Nanobody variants against a DUF2344 domain-containing protein

Target, a DUF2344 domain-containing protein from Bacillota (possibly a single domain of it): MIIRVKFTKKNYLKYISHLDLMRLFQRAFRRGHIPIKYSGGFNPQPKFSIANPLALGIESIEEYMDIDLYKKISTKDFIEIMNKELPDGIRILEAKYTEDKRSISSLISWSYYEIKFTAKKLNNKDEFQDLIGEWLKEDKIIIKKIRRKGNKITERDQDIKSFIGNIVIKDFSSKEDANTESVVRIDCLLKAGDKGNLKPTDFLDAMEKYLDVGIDFDTVEIKRLELFAEEKGRILSPM

Starting nanobody: EVQLVESGGGVVQPGGSLRLSCVASRIDFSSYTFAWYRQTPGNQRDWLATIFDNGQTMYADSVKGRFTVSRDNAKNTVYLQMNSLRPEDTALYYCRDTNTGYWGQGTLVTVSS

Backbone model:
């Protein structure tokens, strides 16, 4: 039976790798005596999966995980037990048993991000809105992906136009000591999962390449706020 | 801890209107983004509308032109005005705080056939 779980990855824990996050959960399951199923074979592994792994250095208030249990426990007890064994910054917010045969990993279709940065060549919000509008009018938005295959390096074009849902300017403030600099905060919806995946760093690279607003990448702060499933054109909460 | 309380649900005829409210407490309301969802039994919650902290709004295609989300920061309240209601709008309607990810308990809307 599957328990579907929403959790956070915040504070200094945004700097642990996906593999370390997996190990952290495995330790918490063991210490909490969670009745998790194990795979067969020589090296049995606990049966759980995290949807759409979060890149290093990104905070999130909405990550999802499926856990395969051999014994039912109340969702309230599961949350309490797990949160006792988890460090601050990793909190279980919600848990629900699901009869959905689809894995949480296969359901996720979009990630919603908040991105904050300094733009060194931009001092006008309306100009930024216009530049974004013109960019999104392009039929295609091409990025170059570098692929390493053994000792060969190849370069492939990827059209990411359909991977950008929308962009909302949340905050815009000019720095008083720099006539051309602004601190900018945007929200954006980016394709996630098996049918297409746009990393927020690739999104920012593409935006800077077209807009030329002088994004200072050392100032970039990224949060994932939501993950969405999509089914027959509808946008759904994964739980 | 965030608290969200939805209200304004009820029974309405097709073509009718309802206004839902979501009162939020224990947060800095004006800096928060809120969304409305709905859920039918056995299904996932459908996203309907978002109202950002700066007042911008977004709508799902299924409700665009019929539903309007708004906010009153002085009353710590988010509204969903629902017009031209249809039987398929029958659902439990939830308010959600997208900054922390907490949900309200929901308010039931029934559109009689």

Numbering runs sequentially along each chain and follows no antibody scheme. The site is mostly strands. The binder's framework residues Gln44 to Trp47 lie along target Arg234 to Met239, its CDR2 loop faces the target strand from Asn166 to Lys170, and its CDR3 loop meets target Lys6, Glu62 and Glu226. All structures and binding outcomes here are computer predictions, not measurements. Each design is compared with the working design, the best so far, which is initially the starting nanobody.

Design 1. Problem: The binder receives p.Met58His/p.Asn99Leu/p.Tyr102Met. Met58 in CDR2 rests against target Asn166; in CDR3, Asn99 grazes target Ile61 and Tyr102 has no lasting partner. Is this variant predicted to bind worse? Solution: Yes, far worse, and it is dropped. It has no dependable bound arrangement, and the modest original contacts do not reveal which change is responsible.

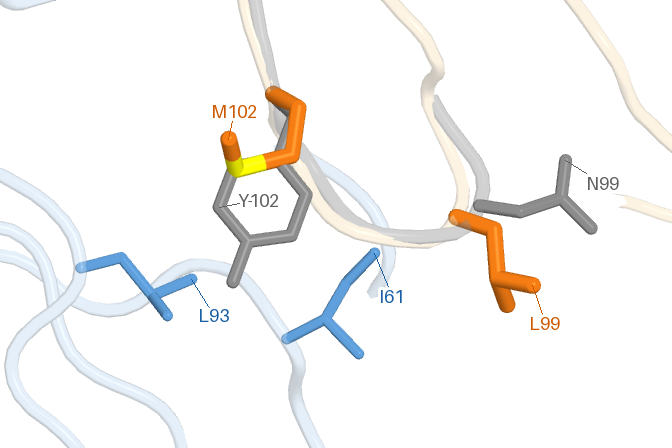
Binder p.Asn99Leu/p.Tyr102Met overlaid on the earlier pose near target Ile61 and Leu93, with old side chains gray, new ones orange and target residues blue. Only one of the repeated predictions is pictured each time, with dashes for its possible hydrogen bonds; a bond that most other predictions lack is treated as absent in the text.

Design 2. Problem: In CDR3, p.Gly101Asp replaces a glycine whose backbone hydrogen-bonds to target Lys6. Is the variant predicted to bind more strongly? Solution: No, it appears to bind much more weakly, so glycine stays. The complex becomes uncertain. Aspartate could pair with lysine, but this position may lack room for a side chain or need glycine's backbone freedom.

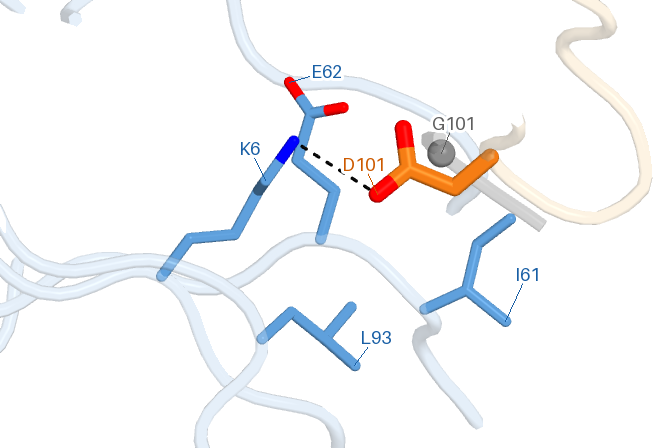
Binder p.Gly101Asp with target Lys6, Ile61, Glu62 and Leu93.

Design 3. Problem: Suppose p.Thr98Tyr replaces the CDR3 threonine lying against target Glu226. What happens to predicted binding? Solution: It decreases sharply, and threonine is kept. The binder cannot be placed reliably, perhaps because an aromatic ring fits poorly where a small polar side chain sits.

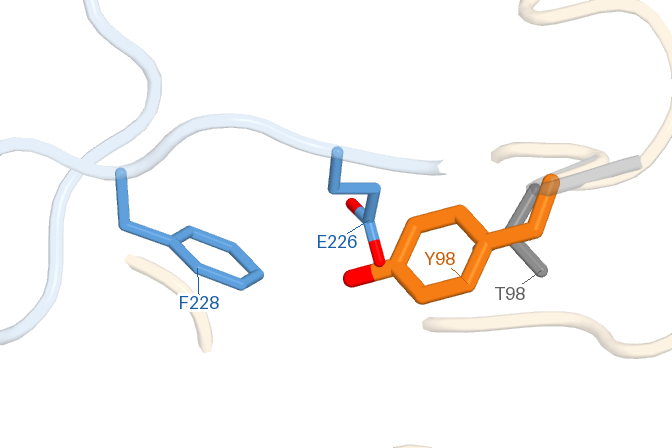
Binder p.Thr98Tyr overlaid on the earlier pose, with target Glu226 and Phe228.

Design 4. Problem: The change p.Thr98Trp alters the same contact with target Glu226. Is this variant expected to bind worse? Solution: Yes, much worse, and the working design stands. No trustworthy complex emerges. Tryptophan is larger still than tyrosine, so crowding is again plausible.

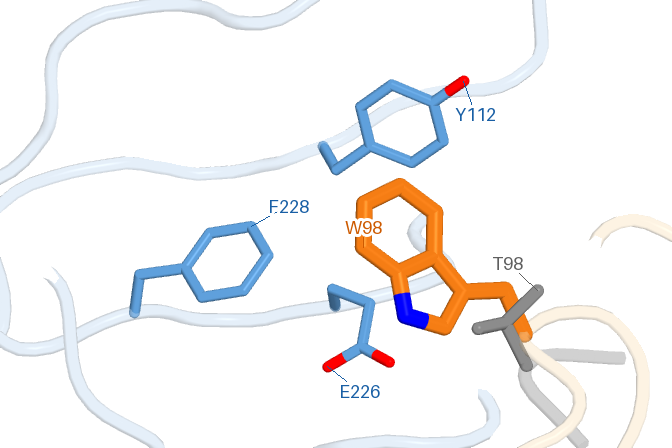
Binder p.Thr98Trp with target Tyr112, Glu226 and Phe228.

Design 5. Problem: Consider p.Gln56Trp/p.Thr98Asn/p.Asn99Ile. In the binder, CDR2's Gln56 brushes target Val168 and Ile169, Thr98 meets target Glu226, and Asn99 grazes target Ile61. Is stronger binding predicted? Solution: No, it appears far weaker, and none of the changes is kept. The new contacts are unresolved. Losing binder Thr98 is a reasonable suspect, though either bulky hydrophobic addition could contribute.

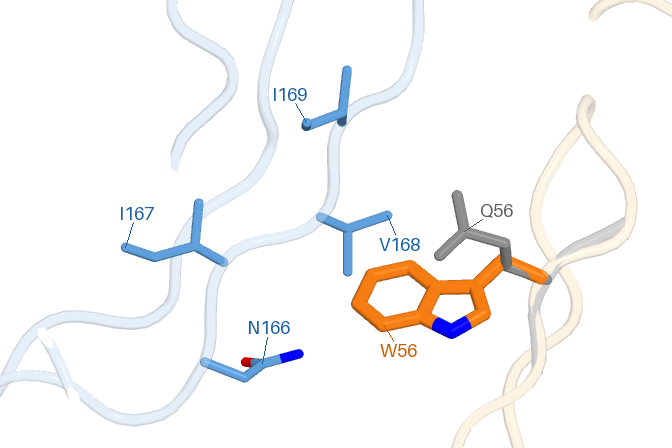
Binder p.Gln56Trp overlaid on the earlier pose, with target Asn166 to Ile169.

Design 6. Problem: Take p.Tyr32Ser/p.Met58Leu/p.Asn99Ser. In the binder, CDR1's Tyr32 has no consistent partner, Met58 leans on target Asn166, and Asn99 skims target Ile61. What happens to predicted binding? Solution: It increases, and this becomes the working design. The replaced positions keep their contact pattern, while binder Thr33 gains a hydrogen bond to target Lys170 and binder Phe52 gains contact with target Asp187. The loops may settle more snugly, but no single change can take the credit.

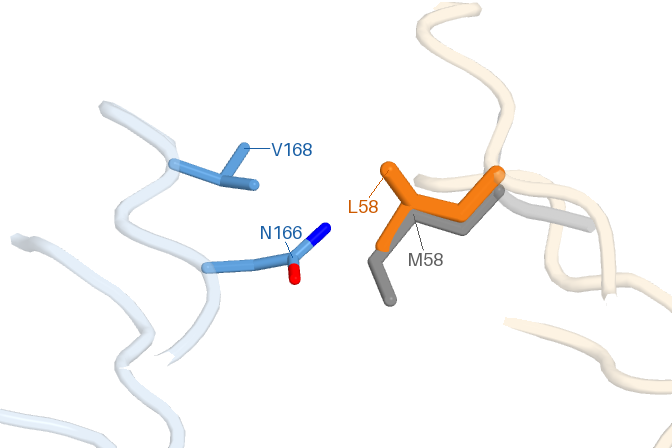
Binder p.Met58Leu with target Asn166 and Val168.

Design 7. Problem: CDR3 receives p.Arg96Ser/p.Ser99Gly/p.Gly101Asn. Its Arg96 forms salt bridges with target Glu62 and Glu226, near the like-charged target Lys6. Its Ser99 grazes target Ile61, and its Gly101 backbone bonds to target Lys6. Is binding expected to worsen? Solution: Yes, greatly, so the variant is set aside. No reliable binding mode remains. Lost charge pairing and the replacement of binder Gly101 are both plausible causes.

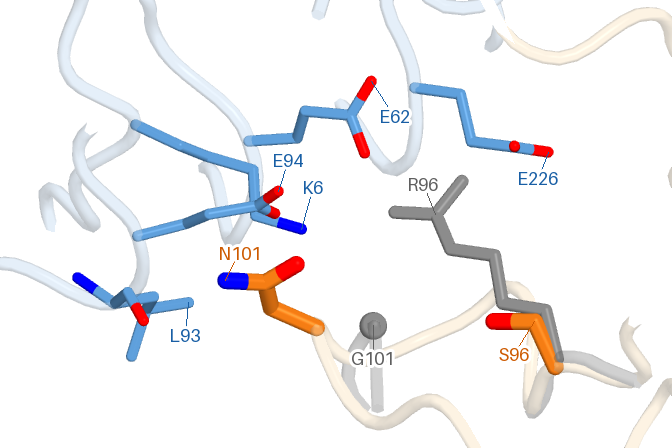
Binder p.Arg96Ser/p.Gly101Asn overlaid on the earlier pose, with target Lys6, Glu62 and Glu226.

Design 8. Problem: In CDR2, p.Phe52Tyr adds a hydroxyl to a ring nestled against target Tyr112, Val168, Lys170 and Asp187. Is the variant predicted to bind more strongly? Solution: No, it appears comparable, and phenylalanine stays. The tyrosine still touches target Val168 and hydrogen-bonds to target Tyr112 and Asn166. However, binder Asp53 loses its salt bridges to target Lys170 and Arg185, and binder Gln56 loses a hydrogen bond to the target Ile169 backbone. Gains and losses seem to cancel.

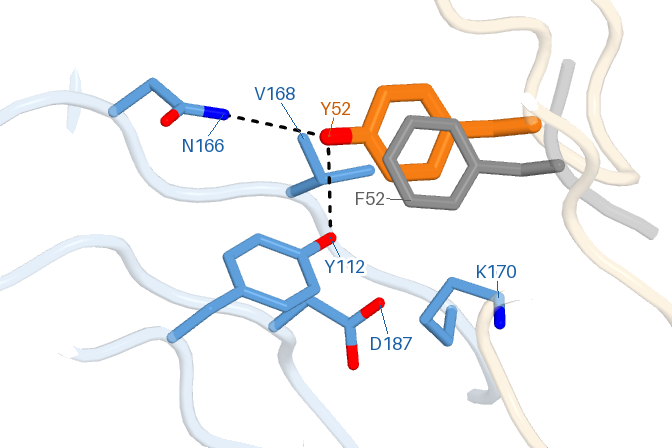
Binder p.Phe52Tyr with target Tyr112, Asn166, Val168, Lys170 and Asp187.

Design 9. Problem: Suppose p.Thr98Val swaps a hydroxyl for a methyl group in the binder residue beside target Glu226. What happens to predicted binding? Solution: It falls steeply, and threonine remains. The variant has no convincing placement. Valine nearly matches threonine in shape, so the hydroxyl probably matters as well as size, although the contact with target Glu226 does not itself show why.

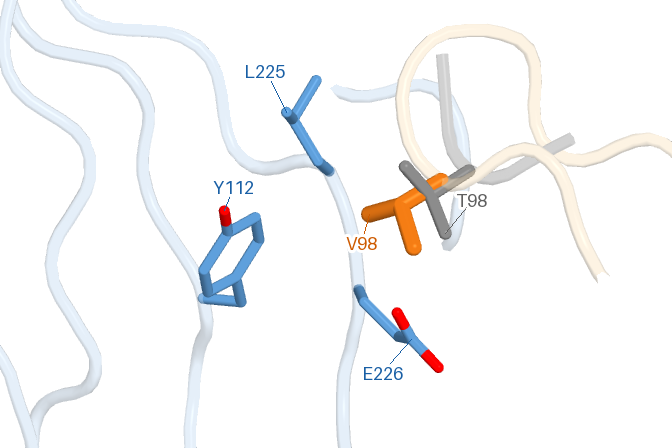
Binder p.Thr98Val with target Tyr112, Leu225 and Glu226.

Design 10. Problem: Consider p.Ser32Tyr/p.Thr33Ile/p.Phe52Tyr. In the binder, Ser32 has no steady partner, Thr33 in CDR1 hydrogen-bonds to target Lys170, and Phe52 covers the patch around target Val168. Is this variant predicted to bind worse? Solution: Yes, far worse, and it is discarded. Its interface is undefined. Each tyrosine has been accommodated before, which points to the larger, nonpolar isoleucine or to the combination.

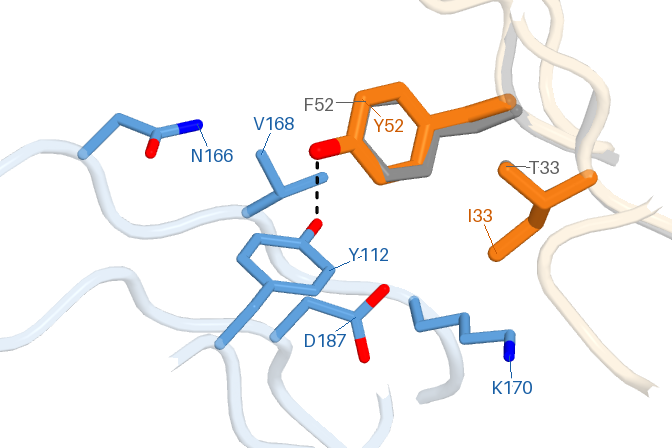
Binder p.Thr33Ile/p.Phe52Tyr with target Tyr112, Val168, Lys170 and Asp187.

Design 11. Problem: Take p.Thr33Glu/p.Asp53Trp/p.Leu58Ser. In the binder, Thr33 bonds to target Lys170, CDR2's Asp53 pairs with target Lys170 and Arg185, and Leu58 rests on target Asn166. Is stronger binding predicted? Solution: No, it appears much weaker, and the working design holds. The docking is too uncertain to read. Tryptophan cannot replace aspartate's salt bridges, a likely cost that cannot be separated from the other changes.

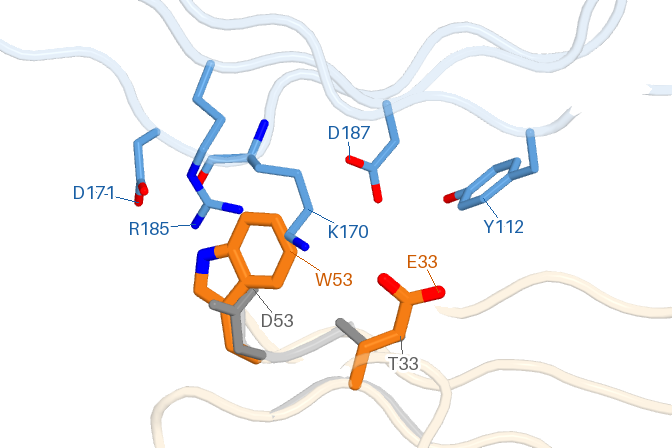
Binder p.Thr33Glu/p.Asp53Trp overlaid on the earlier pose, with target Lys170, Arg185 and Asp187.

Design 12. Problem: Alone, p.Arg96Asn replaces the CDR3 arginine that bridges target Glu62 and Glu226. What happens to predicted binding? Solution: It drops sharply, so arginine is retained. No dependable complex forms in the prediction. A short, neutral amide probably cannot satisfy these acids, and any relief of repulsion from target Lys6 seems insufficient.

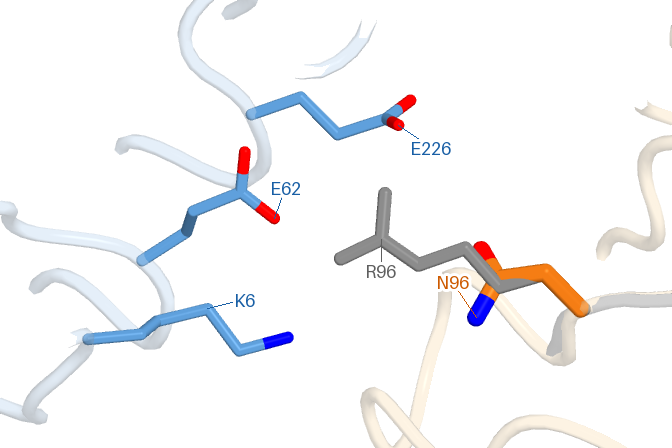
Binder p.Arg96Asn overlaid on the earlier pose, with target Lys6, Glu62 and Glu226.

Design 13. Problem: The binder receives p.Phe52Glu/p.Leu58Thr/p.Ser99Met. Its Phe52 contacts target Tyr112, Val168, Lys170 and Asp187, its Leu58 meets target Asn166, and its Ser99 brushes target Ile61. Is binding expected to worsen? Solution: Yes, by a wide margin, and nothing carries forward. The new contacts cannot be assigned. Glutamate may sacrifice aromatic packing and repel target Asp187, though that change is not isolated.

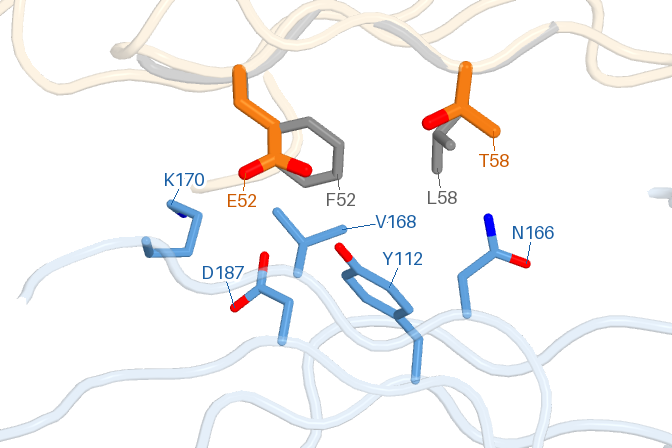
Binder p.Phe52Glu/p.Leu58Thr overlaid on the earlier pose, with target Asn166, Val168 and Asp187.

Design 14. Problem: In CDR2, p.Asp53Glu lengthens the acid that forms salt bridges with target Lys170 and Arg185. Is the variant predicted to bind more strongly? Solution: Yes, it appears to, and it becomes the working design. Glutamate keeps the bridge to target Arg185 and now lies against target Lys170, which loses its hydrogen bond to binder Thr33. Longer reach may allow a more comfortable geometry, but the contacts alone do not explain the gain.

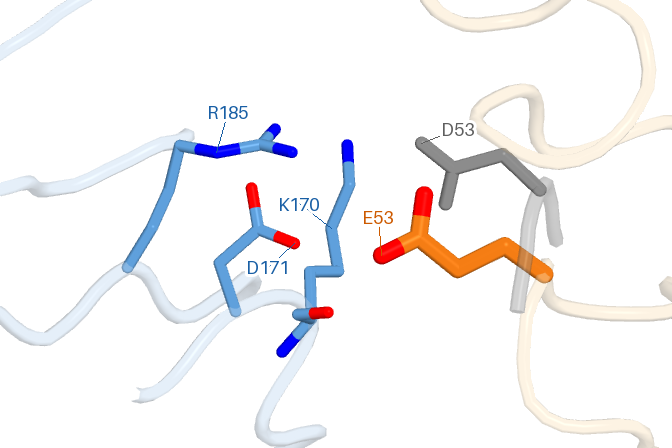
Binder p.Asp53Glu with target Lys170, Asp171 and Arg185.

Design 15. Problem: Suppose p.Ser99Asn replaces the CDR3 serine, which now lightly touches target Ile61, Lys170 and Leu225. What happens to predicted binding? Solution: It increases, and the change joins the working design. Asparagine keeps those faint contacts and also just reaches target Glu114. Its longer amide may suit the charged surroundings, though such marginal contacts are thin evidence.

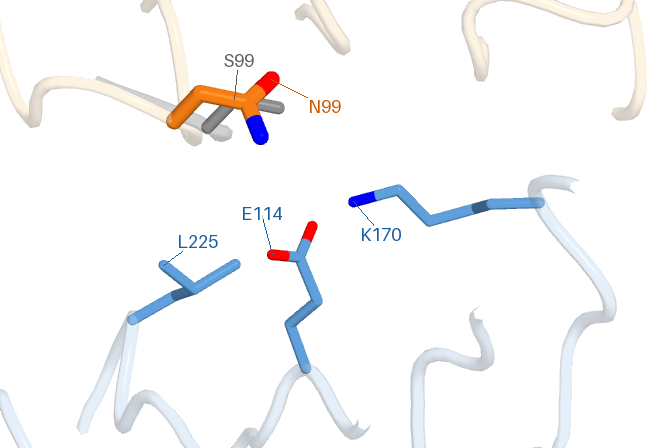
Binder p.Ser99Asn with target Glu114, Lys170 and Leu225.

Design 16. Problem: Consider p.Leu58Gln/p.Arg96Ser/p.Asn99Leu. In the binder, Leu58 rests on target Asn166, Arg96 bridges target Glu62 and Glu226, and Asn99 skims target Ile61, Glu114, Lys170 and Leu225. Is this variant predicted to bind worse? Solution: Yes, far worse, and it is dropped. Its position on the target is unreliable. Losing the arginine could suffice, as design 12 suggests, but the other changes may contribute.

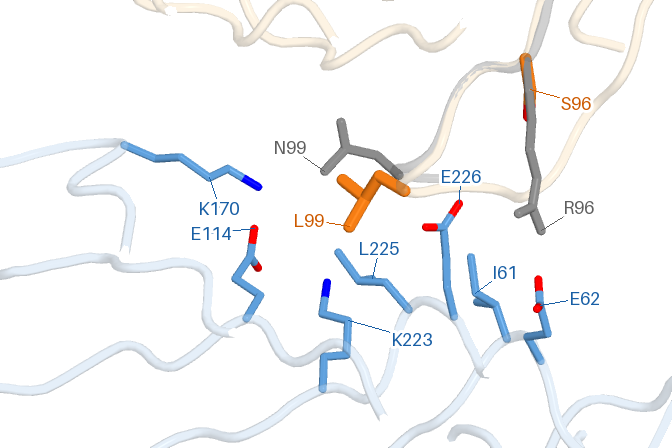
Binder p.Arg96Ser/p.Asn99Leu overlaid on the earlier pose, with target Ile61, Glu62, Glu114 and Glu226.

The best overall is design 15: EVQLVESGGGVVQPGGSLRLSCVASRIDFSSSTFAWYRQTPGNQRDWLATIFENGQTLYADSVKGRFTVSRDNAKNTVYLQMNSLRPEDTALYYCRDTNTGYWGQGTLVTVSS

It differs from the start by p.Tyr32Ser/p.Asp53Glu/p.Met58Leu, since binder position 99 has returned to asparagine. It is predicted to bind far better than the start, with a confidently modelled interface.

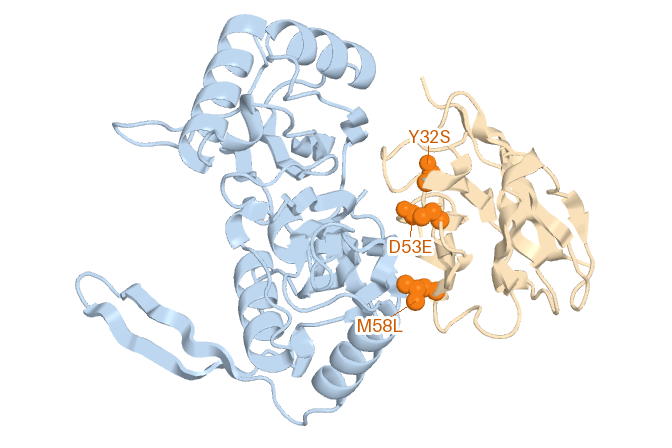
The final complex, with the target pale blue, the binder pale orange and side chains that differ from the start as orange spheres.

The favored design keeps framework contacts that no change tests. Binder Tyr37 hydrogen-bonds to target Glu226, binder Arg45 and Asp46 pair with target Glu94 and Arg234 respectively, and binder Gln44, Arg45 and Trp47 hydrogen-bond to the backbone of the target's C-terminal stretch.

In the binder's CDR3, the predictions favor positively charged Arg96 facing target Glu62 and Glu226, small hydroxyl-bearing Thr98, polar Asn99 and unhindered Gly101. In its CDR2, they favor an aromatic ring at 52 over target Val168 and a long acid at 53 reaching target Arg185. Binder Ser32 and Leu58 are supported only as part of a combined change. The predictions argue against neutralizing binder Arg96, enlarging Thr98 or removing its hydroxyl, and putting aspartate at 101. Less directly, they discourage replacing binder Thr33 or giving up the ring at 52 or the acid at 53.